# Fitting an Antibody to a Charged and Greasy Patch on a Yippee Domain Protein

The target is a Yippee domain-containing protein from the grapevine *Vitis vinifera*, and the binder is an antibody Fv, a heavy-chain and a light-chain variable domain. Every structure and every ranking here comes from a prediction model, not from a laboratory test, so whether any of these designs really binds is unknown.

Target sequence: MGRIFVVEFERNSETMFFCCGSCGTGIAHRDKLAASFTSPDDPGIKIHHFDEIKNVVIGGPSTEVAALSQDMVVAADINCVTCNNLLGWKFLHFNSIPIETINQIVLVPAELKLWNGTEMVDATTI

Starting design: VH: EVQLEESGGGLVTPGGSLRLSCAASGYTIIYRRSSWVRQTPEKRLEWVAFITPIFGPKSYPDTVKGRFTISRDDAKNTLYLQMSSLQSEDTAMYYCTRDVSEDSFYWGRGTTLTVSS VL: QAVVTQESALTTSPGETVTLTCRSSTGAIGDNDYFNWVQEKPDHLFTGLIGAMNNRAAGVPVRFSGSLIGGKAALTITGAQTEDEAIYFCALANFSTEVFGGGTKLTVL

Backbone model:
Amino acid sequence: MGRIFVVEFERNSETMFFCCGSCGTGIAHRDKLAASFTSPDDPGIKIHHFDEIKNVVIGGPSTEVAALSQDMVVAADINCVTCNNLLGWKFLHFNSIPIETINQIVLVPAELKLWNGTEMVDATTI
Amino acid sequence: EVQLEESGGGLVTPGGSLRLSCAASGYTIIYRRSSWVRQTPEKRLEWVAFITPIFGPKSYPDTVKGRFTISRDDAKNTLYLQMSSLQSEDTAMYYCTRDVSEDSFYWGRGTTLTVSS
Amino acid sequence: QAVVTQESALTTSPGETVTLTCRSSTGAIGDNDYFNWVQEKPDHLFTGLIGAMNNRAAGVPVRFSGSLIGGKAALTITGAQTEDEAIYFCALANFSTEVFGGGTKLTVL
Repeated sequence: MGRIFVVEFERNSETMFFCCGSCGTGIAHRDKLAASFTSPDDPGIKIHHFDEIKNVVIGGPSTEVAALSQDMVVAADINCVTCNNLLGWKFLHFNSIPIETINQIVLVPAELKLWNGTEMVDATTI
Repeated sequence: EVQLEESGGGLVTPGGSLRLSCAASGYTIIYRRSSWVRQTPEKRLEWVAFITPIFGPKSYPDTVKGRFTISRDDAKNTLYLQMSSLQSEDTAMYYCTRDVSEDSFYWGRGTTLTVSS
Repeated sequence: QAVVTQESALTTSPGETVTLTCRSSTGAIGDNDYFNWVQEKPDHLFTGLIGAMNNRAAGVPVRFSGSLIGGKAALTITGAQTEDEAIYFCALANFSTEVFGGGTKLTVL
């Protein structure tokens, strides 16, 4: 029987990391957060760009999802490996034109929690 | 189960305004591209508006640009089409759709707009 | 301002393989373009069949497939059934526009 491989994230006073908001699976260390943006149309809506994430399943290319900006048509869903909750998108191509690699991974903080060294808090507070 | 339910259609005189609504269930509307498509009495399909996920850039064909506005309310999981300066050629059945992805492709049952004197 | 062209009508029989085609007036499909296929049945029942050229929507029978043949989008029904009698629309789409064809009426006798 195959097992789902899960990279463990340690909860202590020296660690800060994002988790899946539905099941608590660790997703990314805080220091892998490269940028945060707020929607110009709805300031309660944020996205986080990450350099590296763990414990996810990346789907096939899709054109439906991609348009977080006018320049992106093709993206893949990023789901939690444990509970399959949608966490964000990996941007691939505007069909044939590659995307800058440092901005490929976008997660939605509303679907995450943050371990801040002492407690789990809403990831939207950053 | 994904479902889309349009409402708000009716009879409007030329130059009038109307807002259509589309209640979405089974998914979070702000995470997927949404659109309005209409079928004319001649049975032609015409795309009317797109709204993109999250940040919400919007697109329209020239035939409705400046008169129609797509929007959504993420708290209500609802898509809207605000229509103004309506003309007889806007008479159609209006559908909201969740745009195509690799495993999902959904249309509502439609709501009718009639623009007549 | 592309025009999307489909056969106006096709006739087939149960068990036969039939291919519907769809082309753009602007010629070859651009890198950012894709075709979708939608079925209309009586009482304005629209069902998405194929998205992003060849992706079959969930619940769509495996006899439906999408492809590119000679620069045209193609919808193939392998082993047509009487319930496949419908109007089939293709759409040429990208992230900012969508243009529908006039639809193909498929008759299954």

Residues are numbered straight along each chain as shown, not by an antibody numbering scheme.

The site poses a mixed chemical problem. Target strands offer a greasy surface, with F37, I47, W89 and V108 among its residues, and I45 sits in a loop nearby. Acidic residues, E64, D77 and E111, are scattered around it. Further along lie polar Q70 and a loop containing G59, G60 and P61. A binder has to bury oil against oil, answer the negative charges, and still fit closely around the loops. Each design below changes the best design so far, and the question is always whether the new side chain suits its neighbors better than the old one.

## 1. Heavy-chain Y31F and R98Y

Heavy-chain mutations Y to F at position 31 and R to Y at position 98 together underperform the starting design in silico, so neither is kept. In CDR-H1, Y31 packs against target L86, W89, V108 and E111 and also hydrogen-bonds to E111. R98, in CDR-H3, has no steady target contact. The model places neither new side chain dependably. Phenylalanine keeps the ring but loses the hydroxyl, so a missing hydrogen bond may contribute, though the pair cannot be separated.

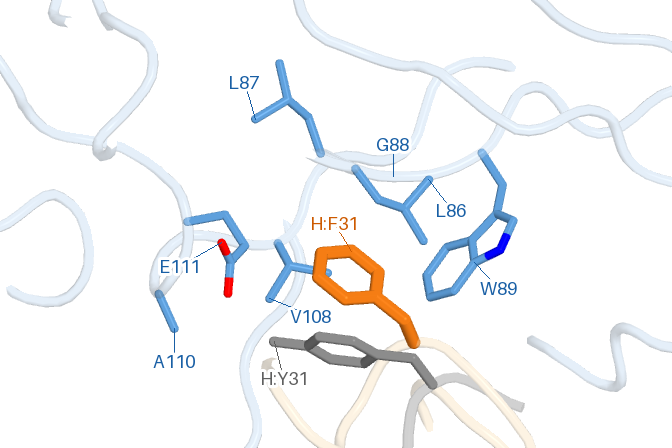
Close-up of heavy-chain Y31F, with the old side chain in gray, the new one in orange and target residues, including L86, W89, V108 and E111, in blue. Throughout, dashed lines are the polar contacts of just the one model drawn; a bond that most other predictions lack is treated as absent in the text.

## 2. Heavy-chain R32Y

Changing R to Y at heavy-chain position 32 also gives a design that underperforms in silico, and the starting design remains the reference. R32, in CDR-H1, forms salt bridges with target E64 and D77. Tyrosine has no positive charge to offer these two acids, which probably explains the drop. Its own position is not predicted with confidence.

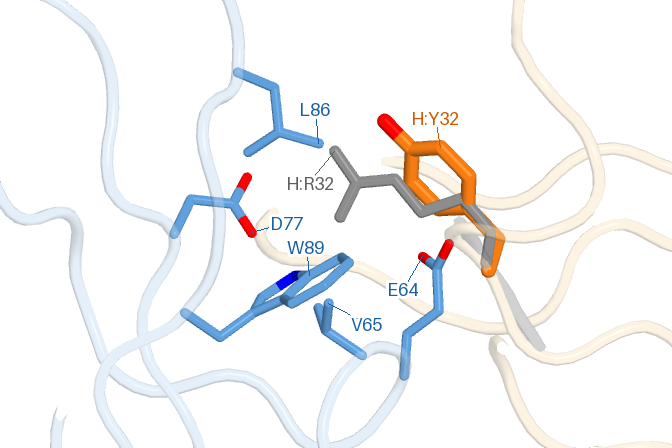
Close-up of heavy-chain R32Y, laid onto the earlier design's pose, with target residues E64, D77 and W89 among those drawn.

## 3. Heavy-chain G56W

At heavy-chain position 56, in CDR-H2, G to W ranks below the best design so far in the computation and is dropped. The glycine makes no steady contact with the target, and the tryptophan that replaces it has no reliable predicted placement. A likely reason is size: the largest natural side chain is being introduced where there was none, between two residues, F55 and P57, that do touch the target.

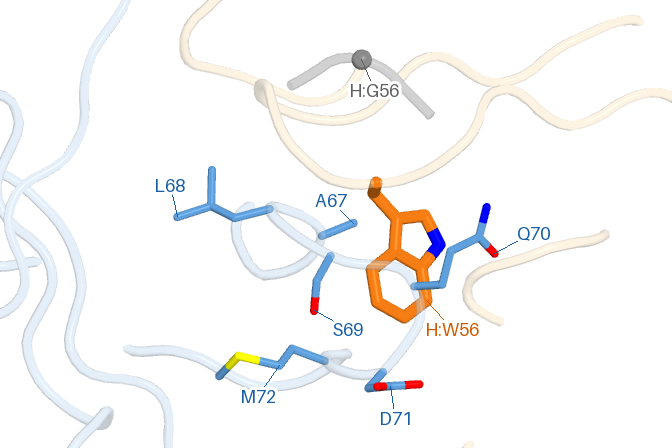
Close-up of heavy-chain G56W, laid onto the earlier design's pose, with target residues A67, S69, Q70 and M72 among those drawn.

## 4. Heavy-chain P57T

One residue along, P to T at heavy-chain position 57 outperforms the starting design in silico and becomes the best design so far. The contact itself hardly changes: proline packs against target Q70, and so does threonine. Threonine's polarity may suit the polar glutamine better, but the listed contacts do not really explain the gain.

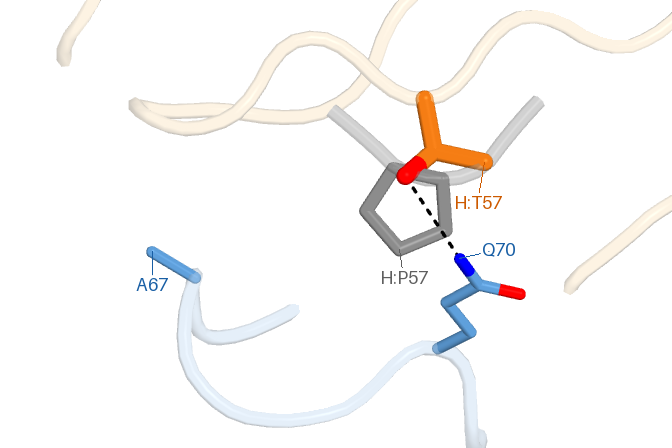
Close-up of heavy-chain P57T, with target residues A67 and Q70.

## 5. Light-chain M53L

Moving to the light chain, M to L at position 53 performs about level with the best design so far in silico, so it is not carried forward. M53, in CDR-L2, has no steady target contact, whereas L53 packs against target P61 and V74. Elsewhere, heavy-chain T57 loses its contact with Q70 and light-chain F95 loses its contact with M72. The new greasy contact may simply be offset by those losses.

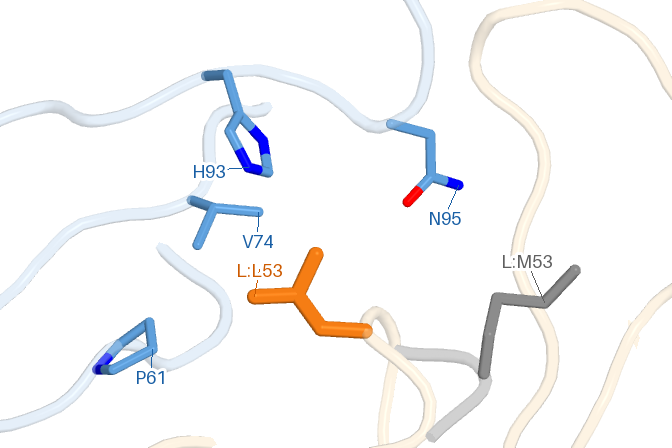
Close-up of light-chain M53L, with the old binder laid onto the new pose and target residues P61, V74, H93 and N95.

## 6. Heavy-chain E102D

E to D at heavy-chain position 102, in CDR-H3, underperforms in silico and is left out. In the best design so far, E102 sits uncomfortably near target D77, another negative charge. Aspartate is just as negative, so the mutation does nothing to remove that clash of charges. It is also shorter, which may cost reach, but its predicted placement is too uncertain to show what it touches.

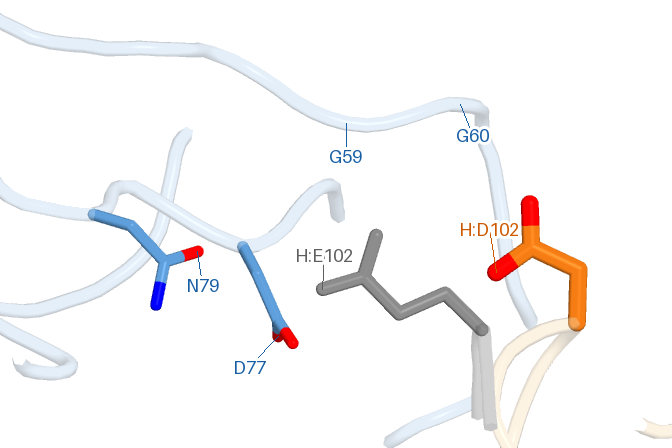
Close-up of heavy-chain E102D, with target residues G59, G60, D77 and N79.

## 7. Heavy-chain T28K

With T to K at heavy-chain position 28, the design outperforms its predecessor in silico, and the lysine is carried forward. T28, at the start of CDR-H1, has no steady target contact. K28 forms a salt bridge with target E111, the same acid that Y31 hydrogen-bonds. Pairing opposite charges is the likely source of the predicted gain. A close approach between two negative charges, heavy-chain D74 and target D42, also disappears from the model.

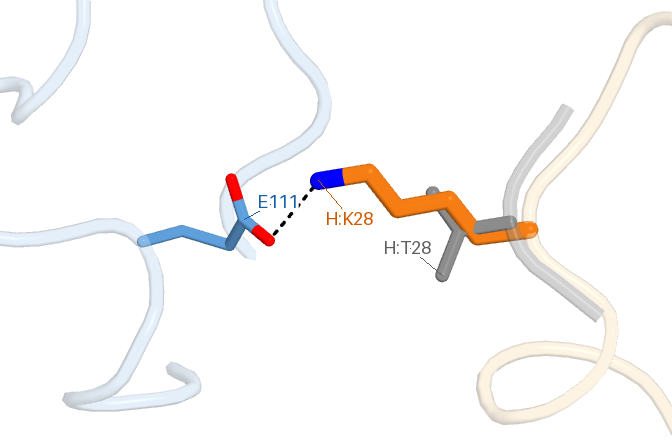
Close-up of heavy-chain T28K, with target residue E111.

## 8. Heavy-chain V100G

V to G at heavy-chain position 100, in CDR-H3, neither gains nor loses appreciably in silico, and the valine stays. V100 makes only marginal contact with target T63 and E64, and G100 is equally marginal against S62 and E64. Heavy-chain T57 loses its contact with Q70. Since the valine contributes so little contact here, removing its side chain plausibly changes little.

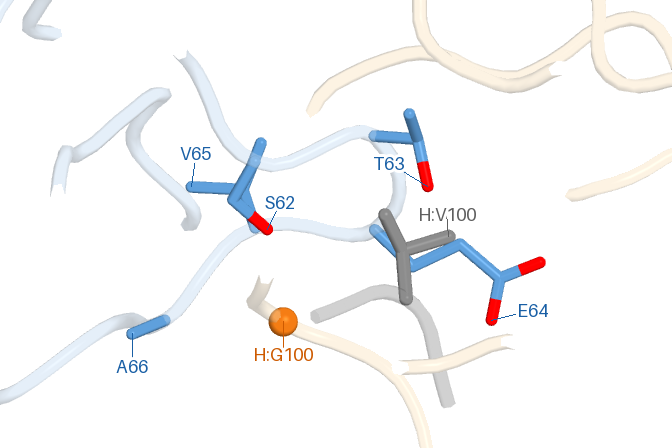
Close-up of heavy-chain V100G, with target residues S62, T63, E64, V65 and A66.

## 9. Heavy-chain K28W and F55L

The heavy-chain pair K to W at position 28 and F to L at position 55 underperforms by a wide margin in silico, and both mutations are discarded. K28 holds its salt bridge to target E111, while F55, in CDR-H2, packs against F37, S39, I45 and I47. Tryptophan lacks the lysine's charge, and leucine is smaller than phenylalanine and has no aromatic ring. Either loss could matter, but the design does not show how the damage divides, and neither new side chain is confidently placed.

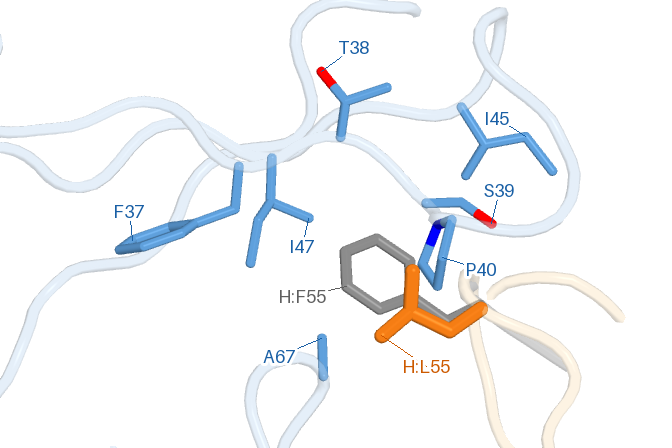
Close-up of heavy-chain F55L, laid onto the earlier design's pose, with target residues F37, S39, I45 and I47 among those drawn.

## 10. Heavy-chain Y31I

Y to I at heavy-chain position 31 falls far behind the best design so far in silico, so the tyrosine remains. Y31 still packs against target L86, W89, V108 and E111 and hydrogen-bonds to E111. Isoleucine is greasy, but it has neither the aromatic ring nor the hydroxyl, and losing both is a reasonable explanation. The model cannot settle where the new side chain goes.

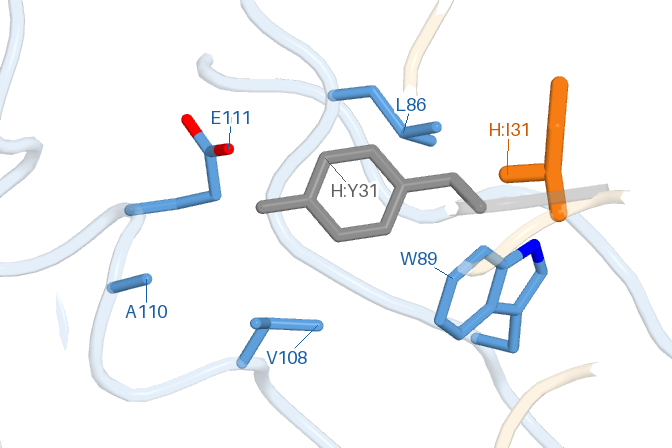
Close-up of heavy-chain Y31I, with target residues L86, W89, V108, A110 and E111.

## 11. Light-chain D31G

In CDR-L1, D to G at light-chain position 31 comes out roughly even with the best design so far in silico and is not adopted. D31 has only slight contact with target N95 and S96. G31 hydrogen-bonds to S96 through its backbone, and the side chain of light-chain N55 gains a hydrogen bond to the backbone of P61. These additions bring no clear predicted benefit, and the contacts do not say why.

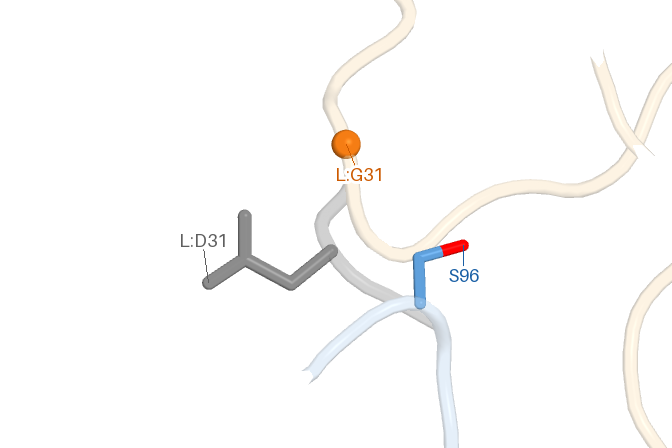
Close-up of light-chain D31G, with the old binder laid onto the new pose and target residue S96.

## 12. Heavy-chain T52I

T to I at heavy-chain position 52, in CDR-H2, does far worse than the best design so far in silico and is rejected. T52 packs against target V65, while I52 packs against A66 instead, and the whole predicted pose shifts. F55 loses S39 and I45, and T57 loses Q70. Heavy-chain I30 gains I45 and R72 gains a salt bridge with D42, but D74 again sits close to that same acid. The bulkier isoleucine probably does not fit where threonine does.

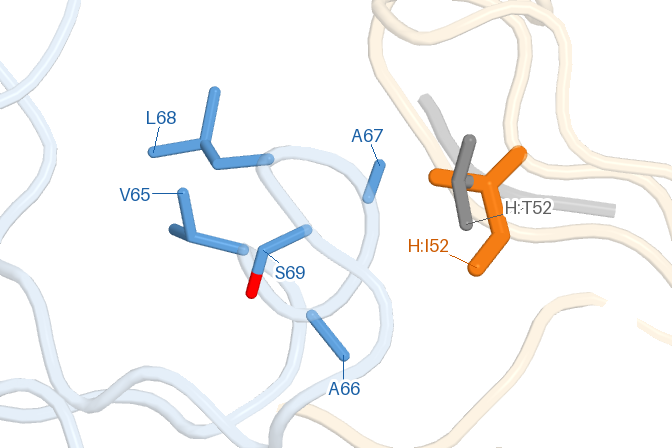
Close-up of heavy-chain T52I, with target residues V65, A66, A67, L68 and S69.

## 13. Heavy-chain K28H

K to H at heavy-chain position 28 severely underperforms in silico, and the lysine is retained. The residue at stake is again the salt-bridge partner of target E111. Histidine is shorter than lysine and mostly uncharged at neutral pH, so it is probably a poor substitute in that pairing. Its predicted position is unclear.

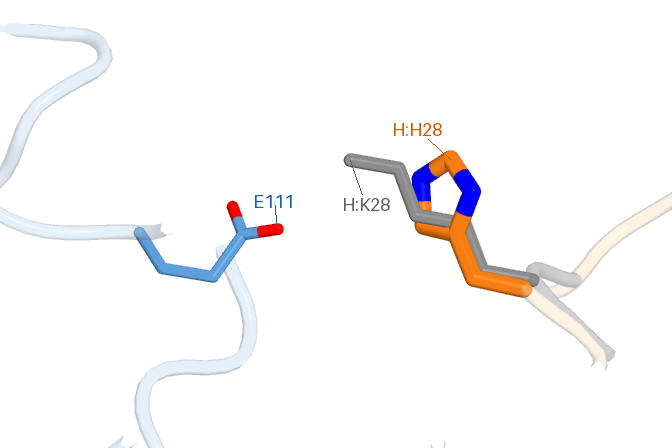
Close-up of heavy-chain K28H, laid onto the earlier design's pose, with target residue E111.

## 14. Heavy-chain T57Y and light-chain G51V

Combining heavy-chain T to Y at position 57 with light-chain G to V at position 51 yields a design on a par with the best so far in silico, and neither mutation is kept. T57 packs against target Q70, and Y57 reaches both S69 and Q70. Light-chain position 51, in the framework, has no steady target contact before or after. The extra contact at S69 brings no visible predicted advantage, though the pairing could hide opposing effects.

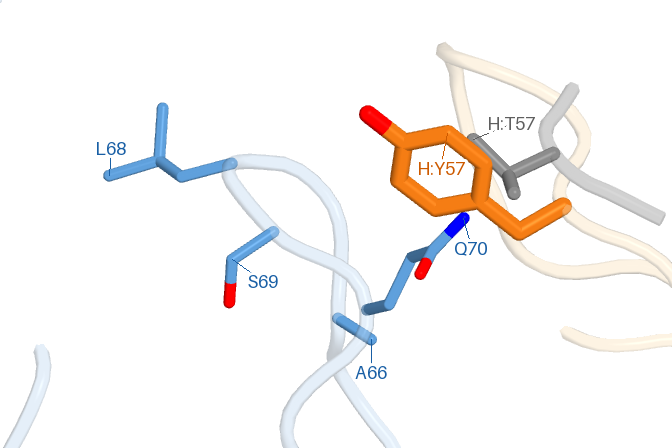
Close-up of heavy-chain T57Y, with target residues A66, L68, S69 and Q70.

## 15. Light-chain Y34F and M53L

Light-chain Y to F at position 34 and M to L at position 53 jointly outperform the best design so far in silico, and both are carried forward. Neither original residue has a steady target contact. F34, in CDR-L1, packs against target T63 and M72, and L53 packs against P61, S62, T63 and V74. Two greasy side chains covering neighboring surface may account for the gain. M53L alone was neutral in an earlier background, but Y34F is never tested alone, so the credit stays shared.

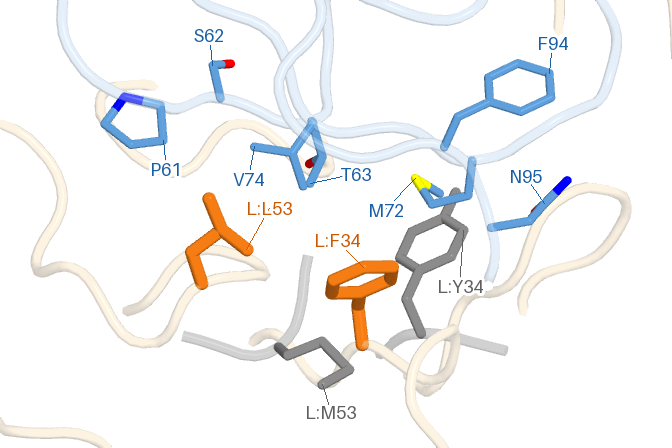
Close-up of light-chain Y34F and M53L, with target residues P61, S62, T63, M72 and V74 among those drawn.

## 16. Heavy-chain V100G

V to G at heavy-chain position 100 returns, now alongside F34 and L53, and this time it outperforms in silico and becomes the best design so far. V100 packs against target E64, while G100 only grazes S62 and T63. The notable change is next door but one: the side chain of E102 gains a hydrogen bond to the backbone of G60 and packs against that glycine. Removing the valine's bulk may give the loop room to settle this way. The same mutation was neutral before the two light-chain changes, so its value appears to depend on context.

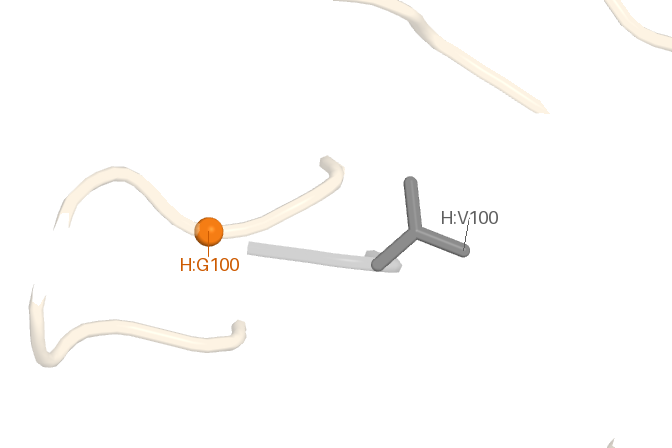
Close-up of heavy-chain V100G, with the old binder laid onto the new pose and no target residue close enough to be drawn.

## 17. Heavy-chain S101Y

S to Y at heavy-chain position 101, in CDR-H3, underperforms in silico, and the serine stays. S101 makes light contact with target S62 and D77, while Y101 packs against S62. More contact at this residue does not translate into a better prediction. The large ring may crowd a tight stretch of the loop, though the contacts do not prove it.

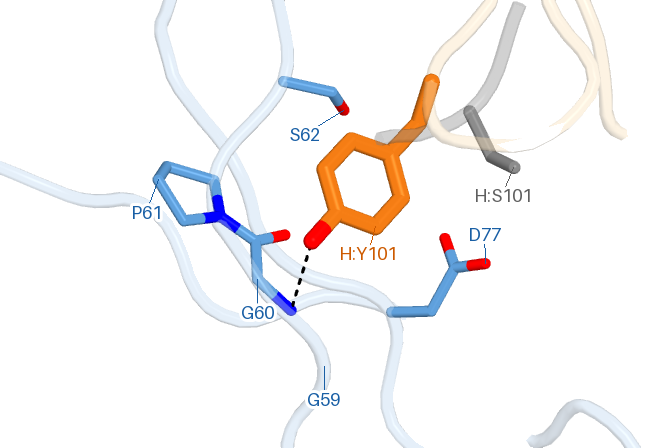
Close-up of heavy-chain S101Y, with target residues G59, G60, P61, S62 and D77.

## The final design

The overall best is the design carrying heavy-chain T28K, P57T and V100G with light-chain Y34F and M53L. It is predicted to outperform the starting design by a large margin, and the model is confident in its interface.

Final design: VH: EVQLEESGGGLVTPGGSLRLSCAASGYKIIYRRSSWVRQTPEKRLEWVAFITPIFGTKSYPDTVKGRFTISRDDAKNTLYLQMSSLQSEDTAMYYCTRDGSEDSFYWGRGTTLTVSS VL: QAVVTQESALTTSPGETVTLTCRSSTGAIGDNDFFNWVQEKPDHLFTGLIGALNNRAAGVPVRFSGSLIGGKAALTITGAQTEDEAIYFCALANFSTEVFGGGTKLTVL

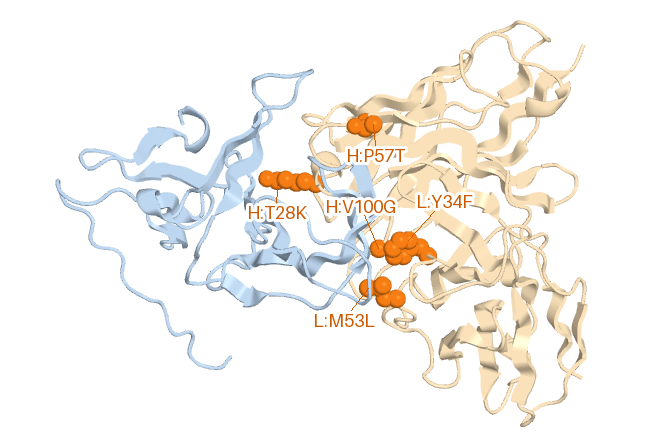
The whole final complex, with the target in pale blue, the binder in pale orange and the side chains that differ from the start shown as orange spheres.

## What this target wants from a binder

The predictions favor a heavy chain that answers the target's acids with positive charge. At position 28 that means lysine, facing E111: threonine ranks lower and histidine far lower, while tryptophan fails only in company with F55L. At position 32, arginine bridges E64 and D77, and tyrosine does worse.

They also favor tyrosine at heavy-chain position 31, where an aromatic ring meets L86, W89 and V108 and a hydroxyl is available for E111. Isoleucine is much worse there, and phenylalanine is worse in a paired test. Phenylalanine at position 55 fills the greasy area around I45 and I47, although its replacement by leucine was never isolated. I54 and R33 in the heavy chain and F95 in the light chain also touch the target in the final model, but no substitution tests them.

Fit matters as much as chemistry. The predictions favor compact threonine at heavy-chain position 52 over isoleucine, and they disfavor tryptophan at position 56 and tyrosine at 101. Position 57 prefers threonine to proline, with tyrosine seemingly tolerated. Glutamate at 102 is favored over aspartate and can hydrogen-bond to the backbone of G60. Glycine at 100 helps only once the light chain has changed.

On the light chain, greasy side chains at positions 34 and 53 are favored as a pair, covering the surface from P61 to V74. The habits to avoid are giving up a charge that faces an acid, trimming the aromatic at position 31, and adding bulk to tight loops merely to gain contact.